# Nanobody substitutions against a Ureibacillus YokE-like PH domain-containing protein

Target sequence: MSLIAQHPYIKTERKVTRFEQFEIEHERIIYLYTDKVVTQYREFPIMDVMDFSYREIANQGGILYLHTLQGVYPYVVKSSPEAFITSYRAYFK

Starting nanobody, numbered sequentially rather than by an antibody scheme: EVQLVESGGGLVQTGDSLRLSCAASGSISDIRFMAWFRQAPGKQRELVARVFKNGLALYADFAKVRFTISRDTAKQTVYLQMSSLRPEDTAVYYCAVKTSIGFYWGQGTQVTVSS

In silico complex, binder last:
């Protein structure tokens, strides 16, 4: 088991107090290993990982999509995950 | 669009070996991987193995010891060599291909393993 790549993603938590609403962004990391993909709340056996794709939204940010047998999982990113995707495709080519 | 033609299924006895084949045609220049799935009666379809262009193969735990996936790039054909077959391997086996734009399925081939 070896780490191939990683990329930061954002998890947003909305806070509501009696006087205001605001959002808190938490930085998390998606890790790509030779045998799995690991996120904050999920671990995907590499057998189940079919592909990654990226949709750029606005300047330098967007959504990284993890395509699995169980469905598609979105991860909000603030920098291009092209290097992460390239690493996946280079190892599993 | 990709067309898949499976063959090699049949009725065999416990302990036998069987080789499944699947030929791909059509828009096949960007195949990312080829794979075998199976679906036993009353169960969900499950991934058996997949093989990438560079020959890297990934297997489900139940398949790691007894099954081998391979591909012939010249023929664009993927094979599943199954050995030491057991009744629980009885299922319809489906060929699948992932391209950059789609995921394509064959019609399936029945494998029945008698005790």
């Amino acid at each position: 088991m070896s780490l191939i790549a990683q990329h930061p993603y954002i998890k947003t938590e909305r806070k509501v107090t009696r006087f205001e609403q605001f959002e808190i962004e938490h930085e998390r990391i998606i890790y790509l290993y030779t045998d799995k993909v690991v996120t904050q709340y999920r671990e995907f056996p590499i057998m189940d990982v079919m592909d990654f794709s990226y949709r750029e939204i606005a300047n330098q940010g967007g959504i990284l999509y993890l395509h699995t047998l169980q469905g598609v999982y979105p991860y909000v990113v603030k920098s291009s995950p092209e290097a992460f995707i390239t690493s996946y495709r280079a190892y599993f080519k | 669009e990709v067309q898949l033609v499976e063959s090699g299924g049949g009725l065999v006895q416990t302990g036998d070996s069987l080789r499944l084949s699947c030929a791909a045609s059509g828009s096949i220049s960007d195949i990312r991987f080829m794979a075998w799935f199976r679906q036993a009666p009353g169960k969900q379809r499950e991934l058996v193995a997949r093989v990438f262009k560079n020959g890297l193969a990934l297997y489900a735990d139940f398949a790691k010891v007894r099954f081998t996936i391979s591909r012939d790039t010249a023929k664009q054909t993927v094979y599943l060599q199954m050995s030491s077959l057991r009744p629980e391997d009885t299922a319809v086996y489906y060929c699948a291909v992932k391209t950059s734009i789609g995921f394509y399925w064959g019609q399936g081939t029945q494998v029945t393993v008698s005790s």

None of these binders was made or assayed; all structures and binding effects are computed predictions.

## Threonine in place of Phe103

The mutant with threonine in place of Phe103, in CDR3, had about the same predicted affinity as the starting design. The phenylalanine had only grazed target Met50, and the shorter threonine made no lasting contact, so little seemed to be lost. Binder Arg50 gained a hydrogen bond to the backbone of target Met47. The starting sequence remained the working design.

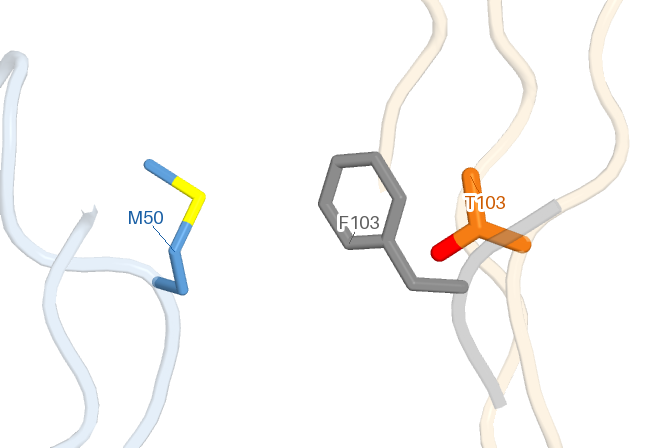
Threonine in place of Phe103 near target Met50, with the old side chain gray, the new one orange and the target blue. Here and below, any dashes link polar atoms that lie close in one sampled model; the description keeps to bonds found in a majority of the models.

## Substitutions at Phe33, Phe52, Leu56 and Leu58

Arginine in place of Phe33, asparagine in place of Phe52, isoleucine in place of Leu56 and phenylalanine in place of Leu58 were together predicted to be highly detrimental to binding. In the working design, Phe33 of CDR1 lay against target Met50. In CDR2, Phe52 covered target Phe92 and Lys93, Leu56 met target Phe92, and Leu58 met target Ile46 and Met47.

The mutant could not be placed reliably on the target. Trading two aromatic rings for polar groups may have disrupted this largely hydrophobic contact, but no single substitution could be blamed, and none was kept.

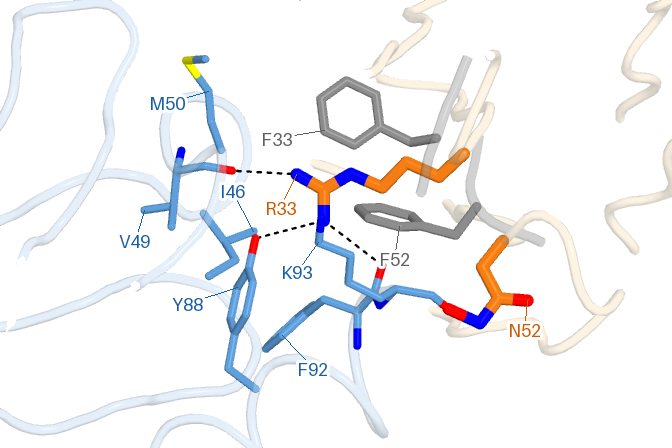
Arginine in place of Phe33 and asparagine in place of Phe52, with target Ile46, Val49, Met50, Tyr88, Phe92 and Lys93.

## Glycine in place of Asn54

With glycine in place of Asn54, in CDR2, the nanobody was predicted to associate with the target far more readily. The asparagine had rested against Lys93, the last residue of the target chain, and hydrogen-bonded to its backbone. Glycine only brushed that residue, and binder Leu56 now made the backbone-to-backbone hydrogen bond with it. Binder Lys98 also settled against target Asp51, while Leu58 lost touch with target Ile46.

Glycine has no side chain and allows unusual backbone angles, which may have let the loop fit better around the end of the target. This mutant became the working design.

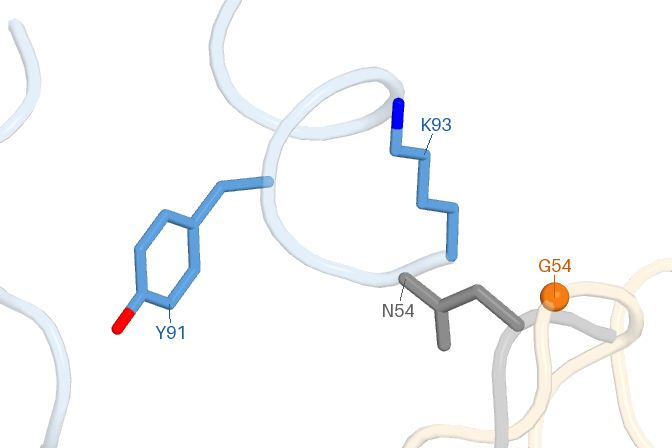
Glycine in place of Asn54, with target Tyr91 and Lys93.

## Glutamine in place of Lys53

Putting glutamine in place of Lys53, in CDR2, left predicted binding essentially untouched. Both side chains made only glancing contact with target Lys93, so the positive charge here appeared to matter little. The working design kept its lysine.

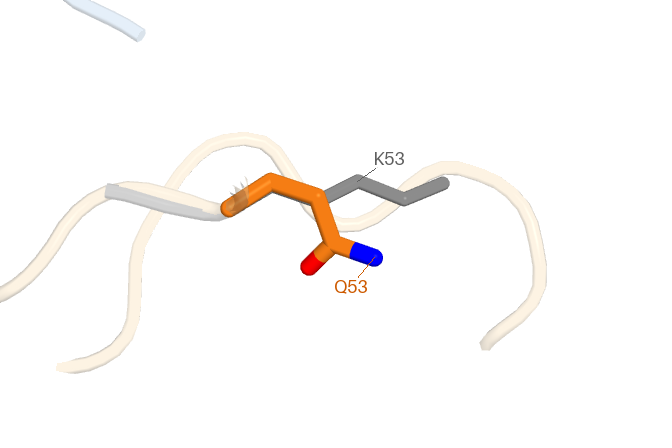
Glutamine in place of Lys53, with no target residue near enough to draw.

## Alanine in place of Phe52

Alanine in place of Phe52 gave a large loss of predicted affinity. The ring had lain against target Phe92 and Lys93, and without it the model found no dependable binding arrangement. A methyl group probably could not fill the space beside an aromatic ring and a long lysine side chain. Phe52 was retained.

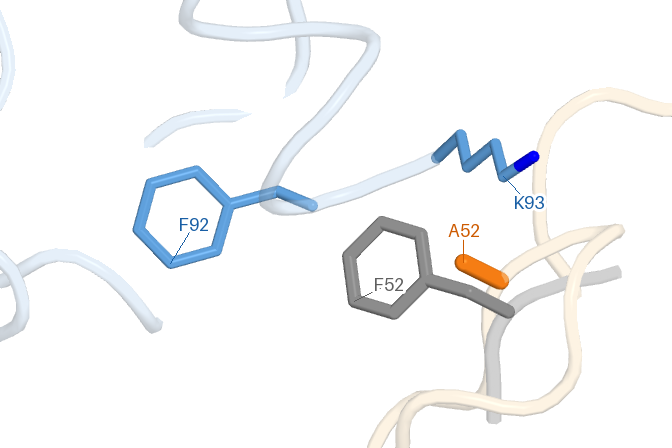
Alanine in place of Phe52, with target Phe92 and Lys93.

## Phenylalanine in place of Arg50

Phenylalanine in place of Arg50, in CDR2, was likely to be very damaging to binding relative to the working design. The arginine had hydrogen-bonded to the backbone of target Ile46 and Val49, whereas the mutant's position on the target was uncertain. A phenyl ring cannot donate hydrogen bonds, so it would presumably leave those backbone groups without a partner. Arg50 stayed.

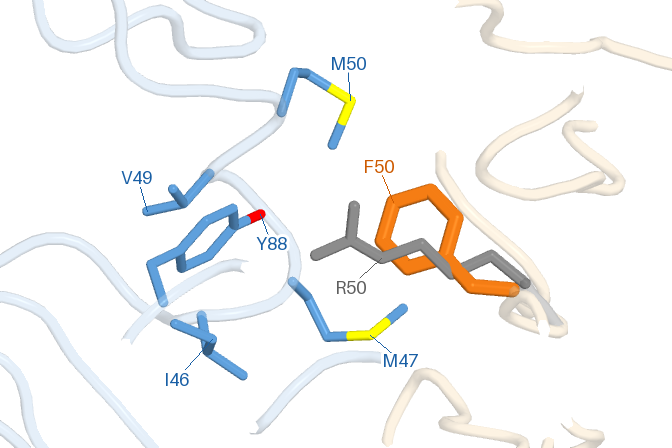
Phenylalanine in place of Arg50, laid onto the earlier design's pose, with target Ile46, Met47, Val49, Met50 and Tyr88.

## Substitutions at Phe33, Leu56, Ala57 and Lys98

A mutant with tyrosine in place of Phe33, phenylalanine in place of Leu56, isoleucine in place of Ala57 and glycine in place of Lys98 was predicted to bind far less readily. Tyr33 hydrogen-bonded to the backbone of target Met50 instead of lying against that residue. Phe56 preserved the leucine's contacts with target Phe92 and Lys93, and position 57 stayed clear of the target. Gly98, in CDR3, gave up both the lysine's packing and its salt bridge with target Asp51.

Elsewhere, framework Phe37 reached target Met50, and binder Arg50 exchanged its hydrogen bond to target Ile46 for one to Met47. The lost Asp51 contact was a plausible cause, though this mutant could not establish that. The set was dropped.

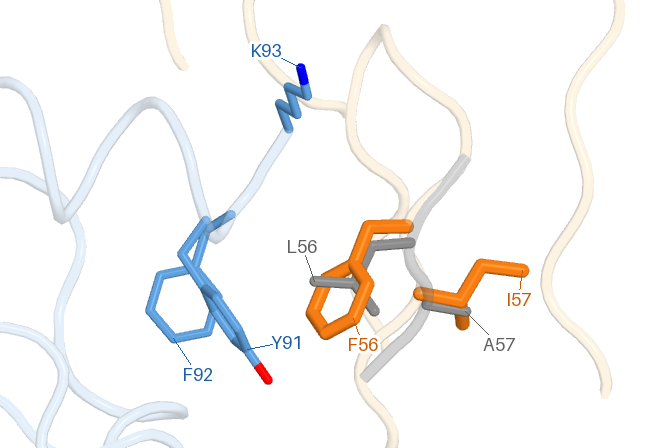
Phenylalanine in place of Leu56 and isoleucine in place of Ala57, with target Tyr91, Phe92 and Lys93.

## Glycine in place of Lys98

With glycine in place of Lys98 as the only substitution, binding would probably be severely compromised. The packing and salt bridge with target Asp51 again disappeared, and this substitution alone could have accounted for the preceding result. The cause might have been the missing side-chain bulk or a looser CDR3 backbone, and was not necessarily the missing charge. The working design was unchanged.

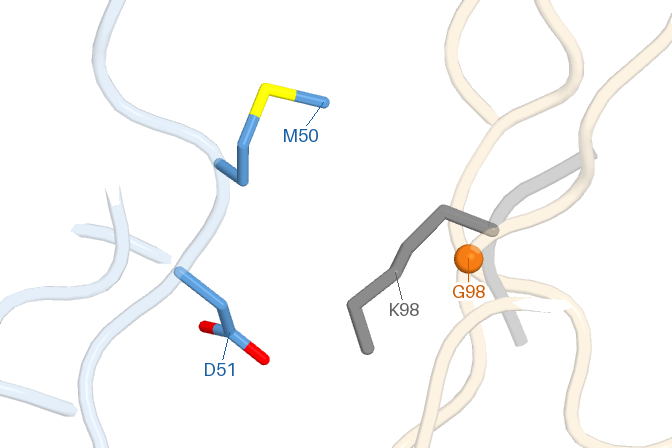
Glycine in place of Lys98, with target Met50 and Asp51.

## Substitutions at Gly54, Leu56, Tyr59 and Phe103

Combining arginine in place of Gly54, tyrosine in place of Leu56, asparagine in place of Tyr59 and tyrosine in place of Phe103 lowered predicted affinity. Arg54 pressed against target Lys93, bringing like charges together. Tyr56 still met target Phe92 but lacked the backbone hydrogen bond to Lys93. Position 59 remained at the fringe of target Met47, and Tyr103 only skimmed target Met50, which Phe103 had rested against in the working design.

Binder Arg50 gained contacts with target Met47 and Met50, Leu58 shifted from target Met47 to Ile46, and Phe37 lost target Leu69. Repulsion and a poorer fit around target Lys93 may have contributed, but the effects could not be separated. Nothing was carried forward.

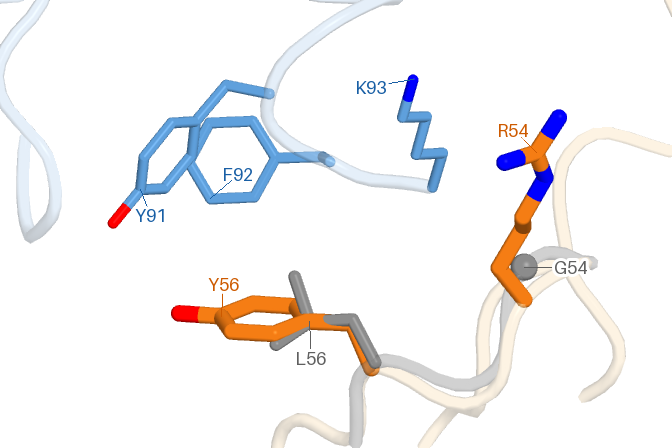
Tyrosine in place of Leu56 and arginine in place of Gly54, with target Tyr91, Phe92 and Lys93.

## Substitutions at Arg32, Phe52, Leu56 and Phe103

Glycine in place of Arg32, tyrosine in place of Phe52, glutamate in place of Leu56 and tyrosine in place of Phe103 were jointly expected to do great harm to binding. Arg32, in CDR1, had formed a salt bridge with target Asp51 and lain against target Arg89 despite their like charges. The mutant had no well-defined placement on the target.

It removed that bridge, added polarity to both residues that had met target Phe92, and altered a contact with target Met50. Any of these could have mattered, and the set was not adopted.

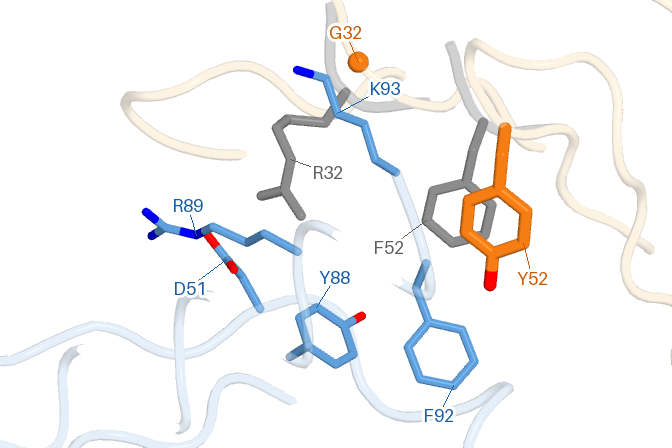
Tyrosine in place of Phe52 and glycine in place of Arg32, with target Asp51, Tyr88, Arg89, Phe92 and Lys93.

## Substitutions at Lys53, Leu58, Lys98 and Phe103

The nanobody carrying serine in place of Lys53, glutamine in place of Leu58, leucine in place of Lys98 and methionine in place of Phe103 was predicted to bind more readily than the working design. Ser53 gave up a marginal contact with target Lys93. Gln58 and Met103 preserved the packing against target Met47 and Met50, respectively, and Leu98 lay against target Asp51 without a salt bridge.

Set beside the glycine mutant, this suggested that position 98 needed a substantial side chain more than a positive charge. No new contact explained the gain, and no single substitution could be credited. All four entered the working design.

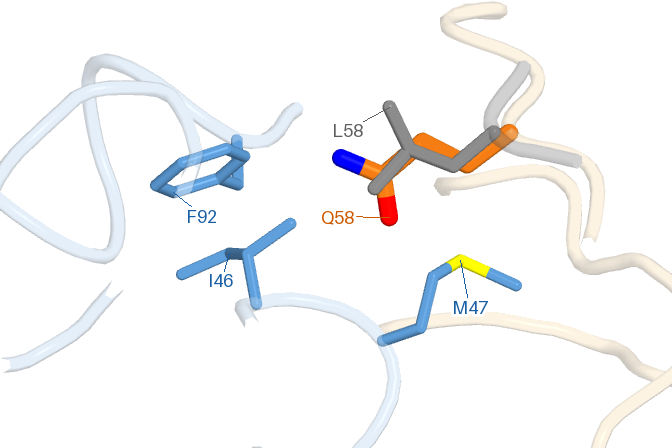
Glutamine in place of Leu58, with target Ile46, Met47 and Phe92.

## Substitutions at Phe52, Gly54, Gly55 and Leu56

With isoleucine in place of Phe52, alanine in place of both Gly54 and Gly55, and phenylalanine in place of Leu56, binding would probably be much weaker. This stretch of CDR2 had held target Phe92 and Lys93, with the glycines just skirting the lysine. No trustworthy complex emerged for the mutant. Losing the Phe52 ring fitted the earlier result with alanine at that position, although a stiffer or more crowded loop could also have contributed. The working design stood.

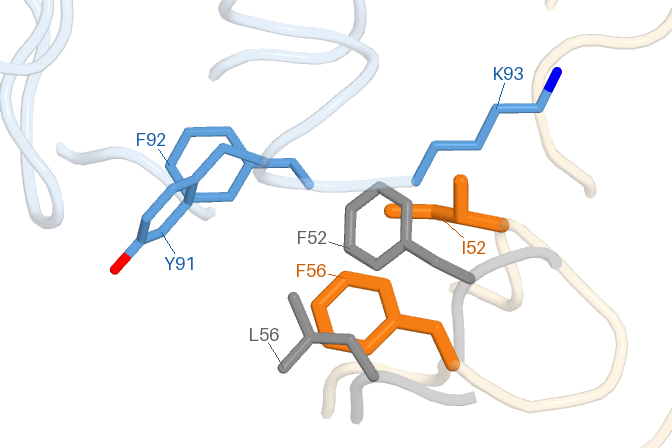
Isoleucine in place of Phe52 and phenylalanine in place of Leu56, with target Tyr91, Phe92 and Lys93.

## Valine in place of Ile31

Valine in place of Ile31, in CDR1, left predicted affinity on a par with the working design. Neither residue made persistent contact with the target, so trimming one carbon had little to act on. Ile31 was kept.

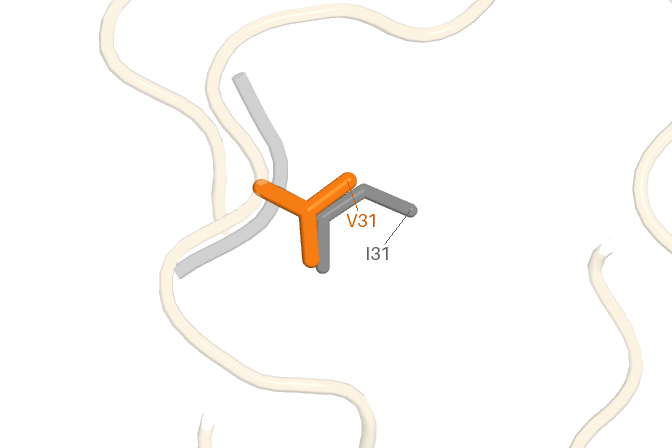
Valine in place of Ile31, with no target residue close enough to show.

## Aspartate in place of Phe52

Aspartate in place of Phe52 was likely to be strongly detrimental to binding. The phenylalanine's contacts with target Phe92 and Lys93 gave way to an unresolved binding arrangement. A carboxylate might in principle pair with the target's lysine, but as with alanine, the loss of a broad nonpolar surface appeared to dominate. The substitution was discarded.

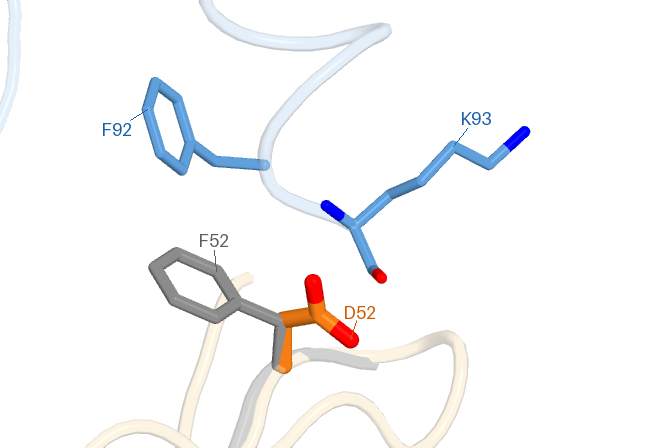
Aspartate in place of Phe52, superposed on the earlier design's pose, with target Phe92 and Lys93.

## Isoleucine in place of Ala57

The mutant with isoleucine in place of Ala57 was predicted to associate about as readily as the working design. Although its CDR2 neighbours on both sides met the target, position 57 did not engage it with either side chain. Ala57 stayed.

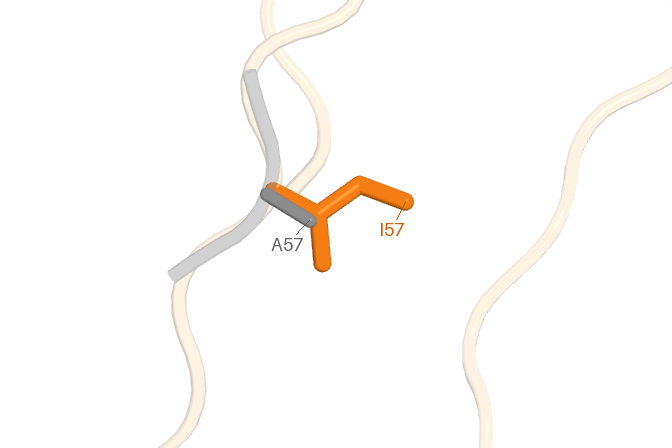
Isoleucine in place of Ala57, with no target residue within drawing range.

## Substitutions at Ile31, Ala57, Ser100 and Met103

Valine in place of Ile31, glutamate in place of Ala57, alanine in place of Ser100 and leucine in place of Met103 would together probably leave binding much as it was. The first three positions had no stable target contact before or after. Leu103 lost the methionine's contact with target Met50, which suggested that this contact contributed little. None was carried forward.

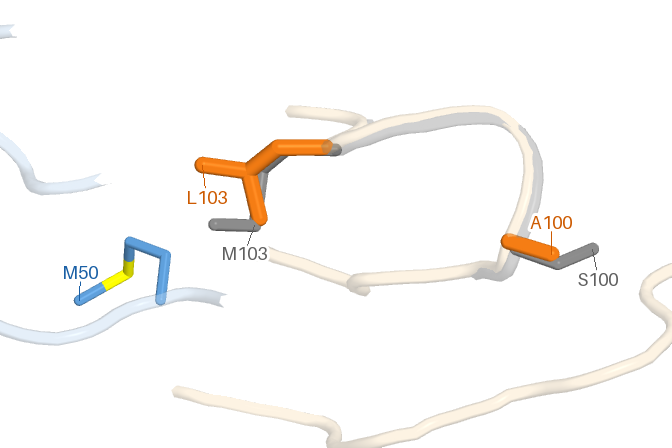
Leucine in place of Met103 and alanine in place of Ser100, with target Met50.

## Alanine in place of Gly55

Alanine in place of Gly55 made no appreciable difference to predicted affinity. Both residues touched target Lys93 only lightly. The loop apparently had room for a methyl group here, so this substitution alone was unlikely to explain the earlier four-residue CDR2 result. Gly55 was retained.

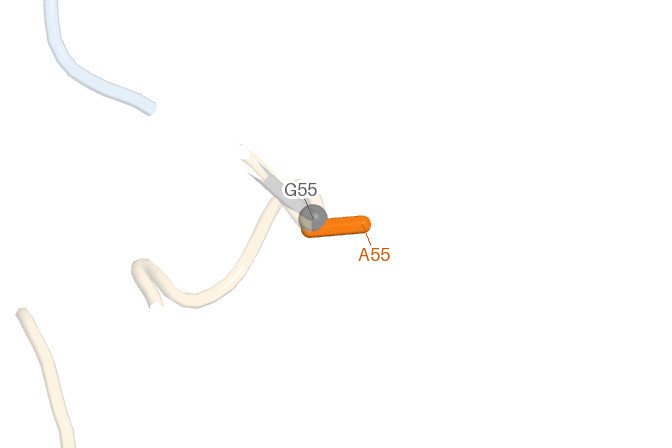
Alanine in place of Gly55, with no target residue near enough to include.

## The final design and what the target favored

The best design overall carried Ser53, Gly54, Gln58, Leu98 and Met103. It was predicted to bind far better than the starting nanobody, and its interface was modelled with confidence.

Final sequence: EVQLVESGGGLVQTGDSLRLSCAASGSISDIRFMAWFRQAPGKQRELVARVFSGGLAQYADFAKVRFTISRDTAKQTVYLQMSSLRPEDTAVYYCAVLTSIGMYWGQGTQVTVSS

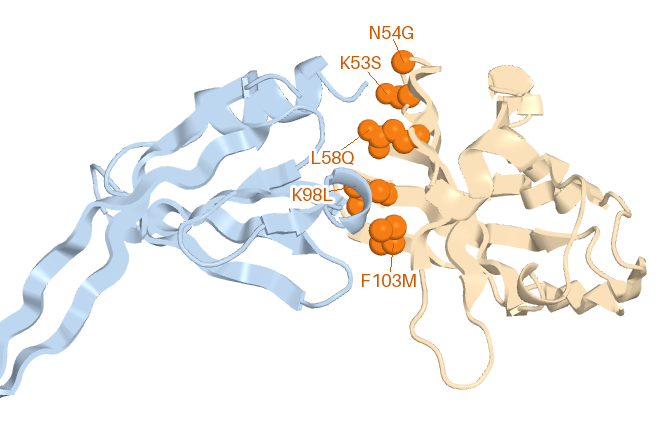
The whole final complex, with the target pale blue, the binder pale orange and the side chains that differ from the start as orange spheres.

The predictions favored a CDR2 fitted closely around target Phe92 and Lys93. That meant an aromatic ring from Phe52, a flexible glycine at position 54, and Leu56 lying against target Phe92 while its backbone bonded to Lys93. They also favored Arg50 as a hydrogen-bond donor to the backbone of target Ile46 and Val49. At target Asp51, binder Arg32 supplied a salt bridge and position 98 needed a side chain long enough to make contact, either lysine or leucine.

Binder Phe33, Phe37, Leu47 and Gln58 covered the hydrophobic patch of target Met47, Met50 and Leu69. These residues, like Arg32 and Leu56, were never varied alone, so their individual importance remained uncertain. Binder positions 31, 53, 55, 57, 100 and 103 tolerated at least some change.

The predictions most clearly disfavored a small or acidic residue at binder position 52, phenylalanine at 50 and glycine at 98. Evidence from combined substitutions also cautioned against arginine at 54, next to the positive charge of target Lys93.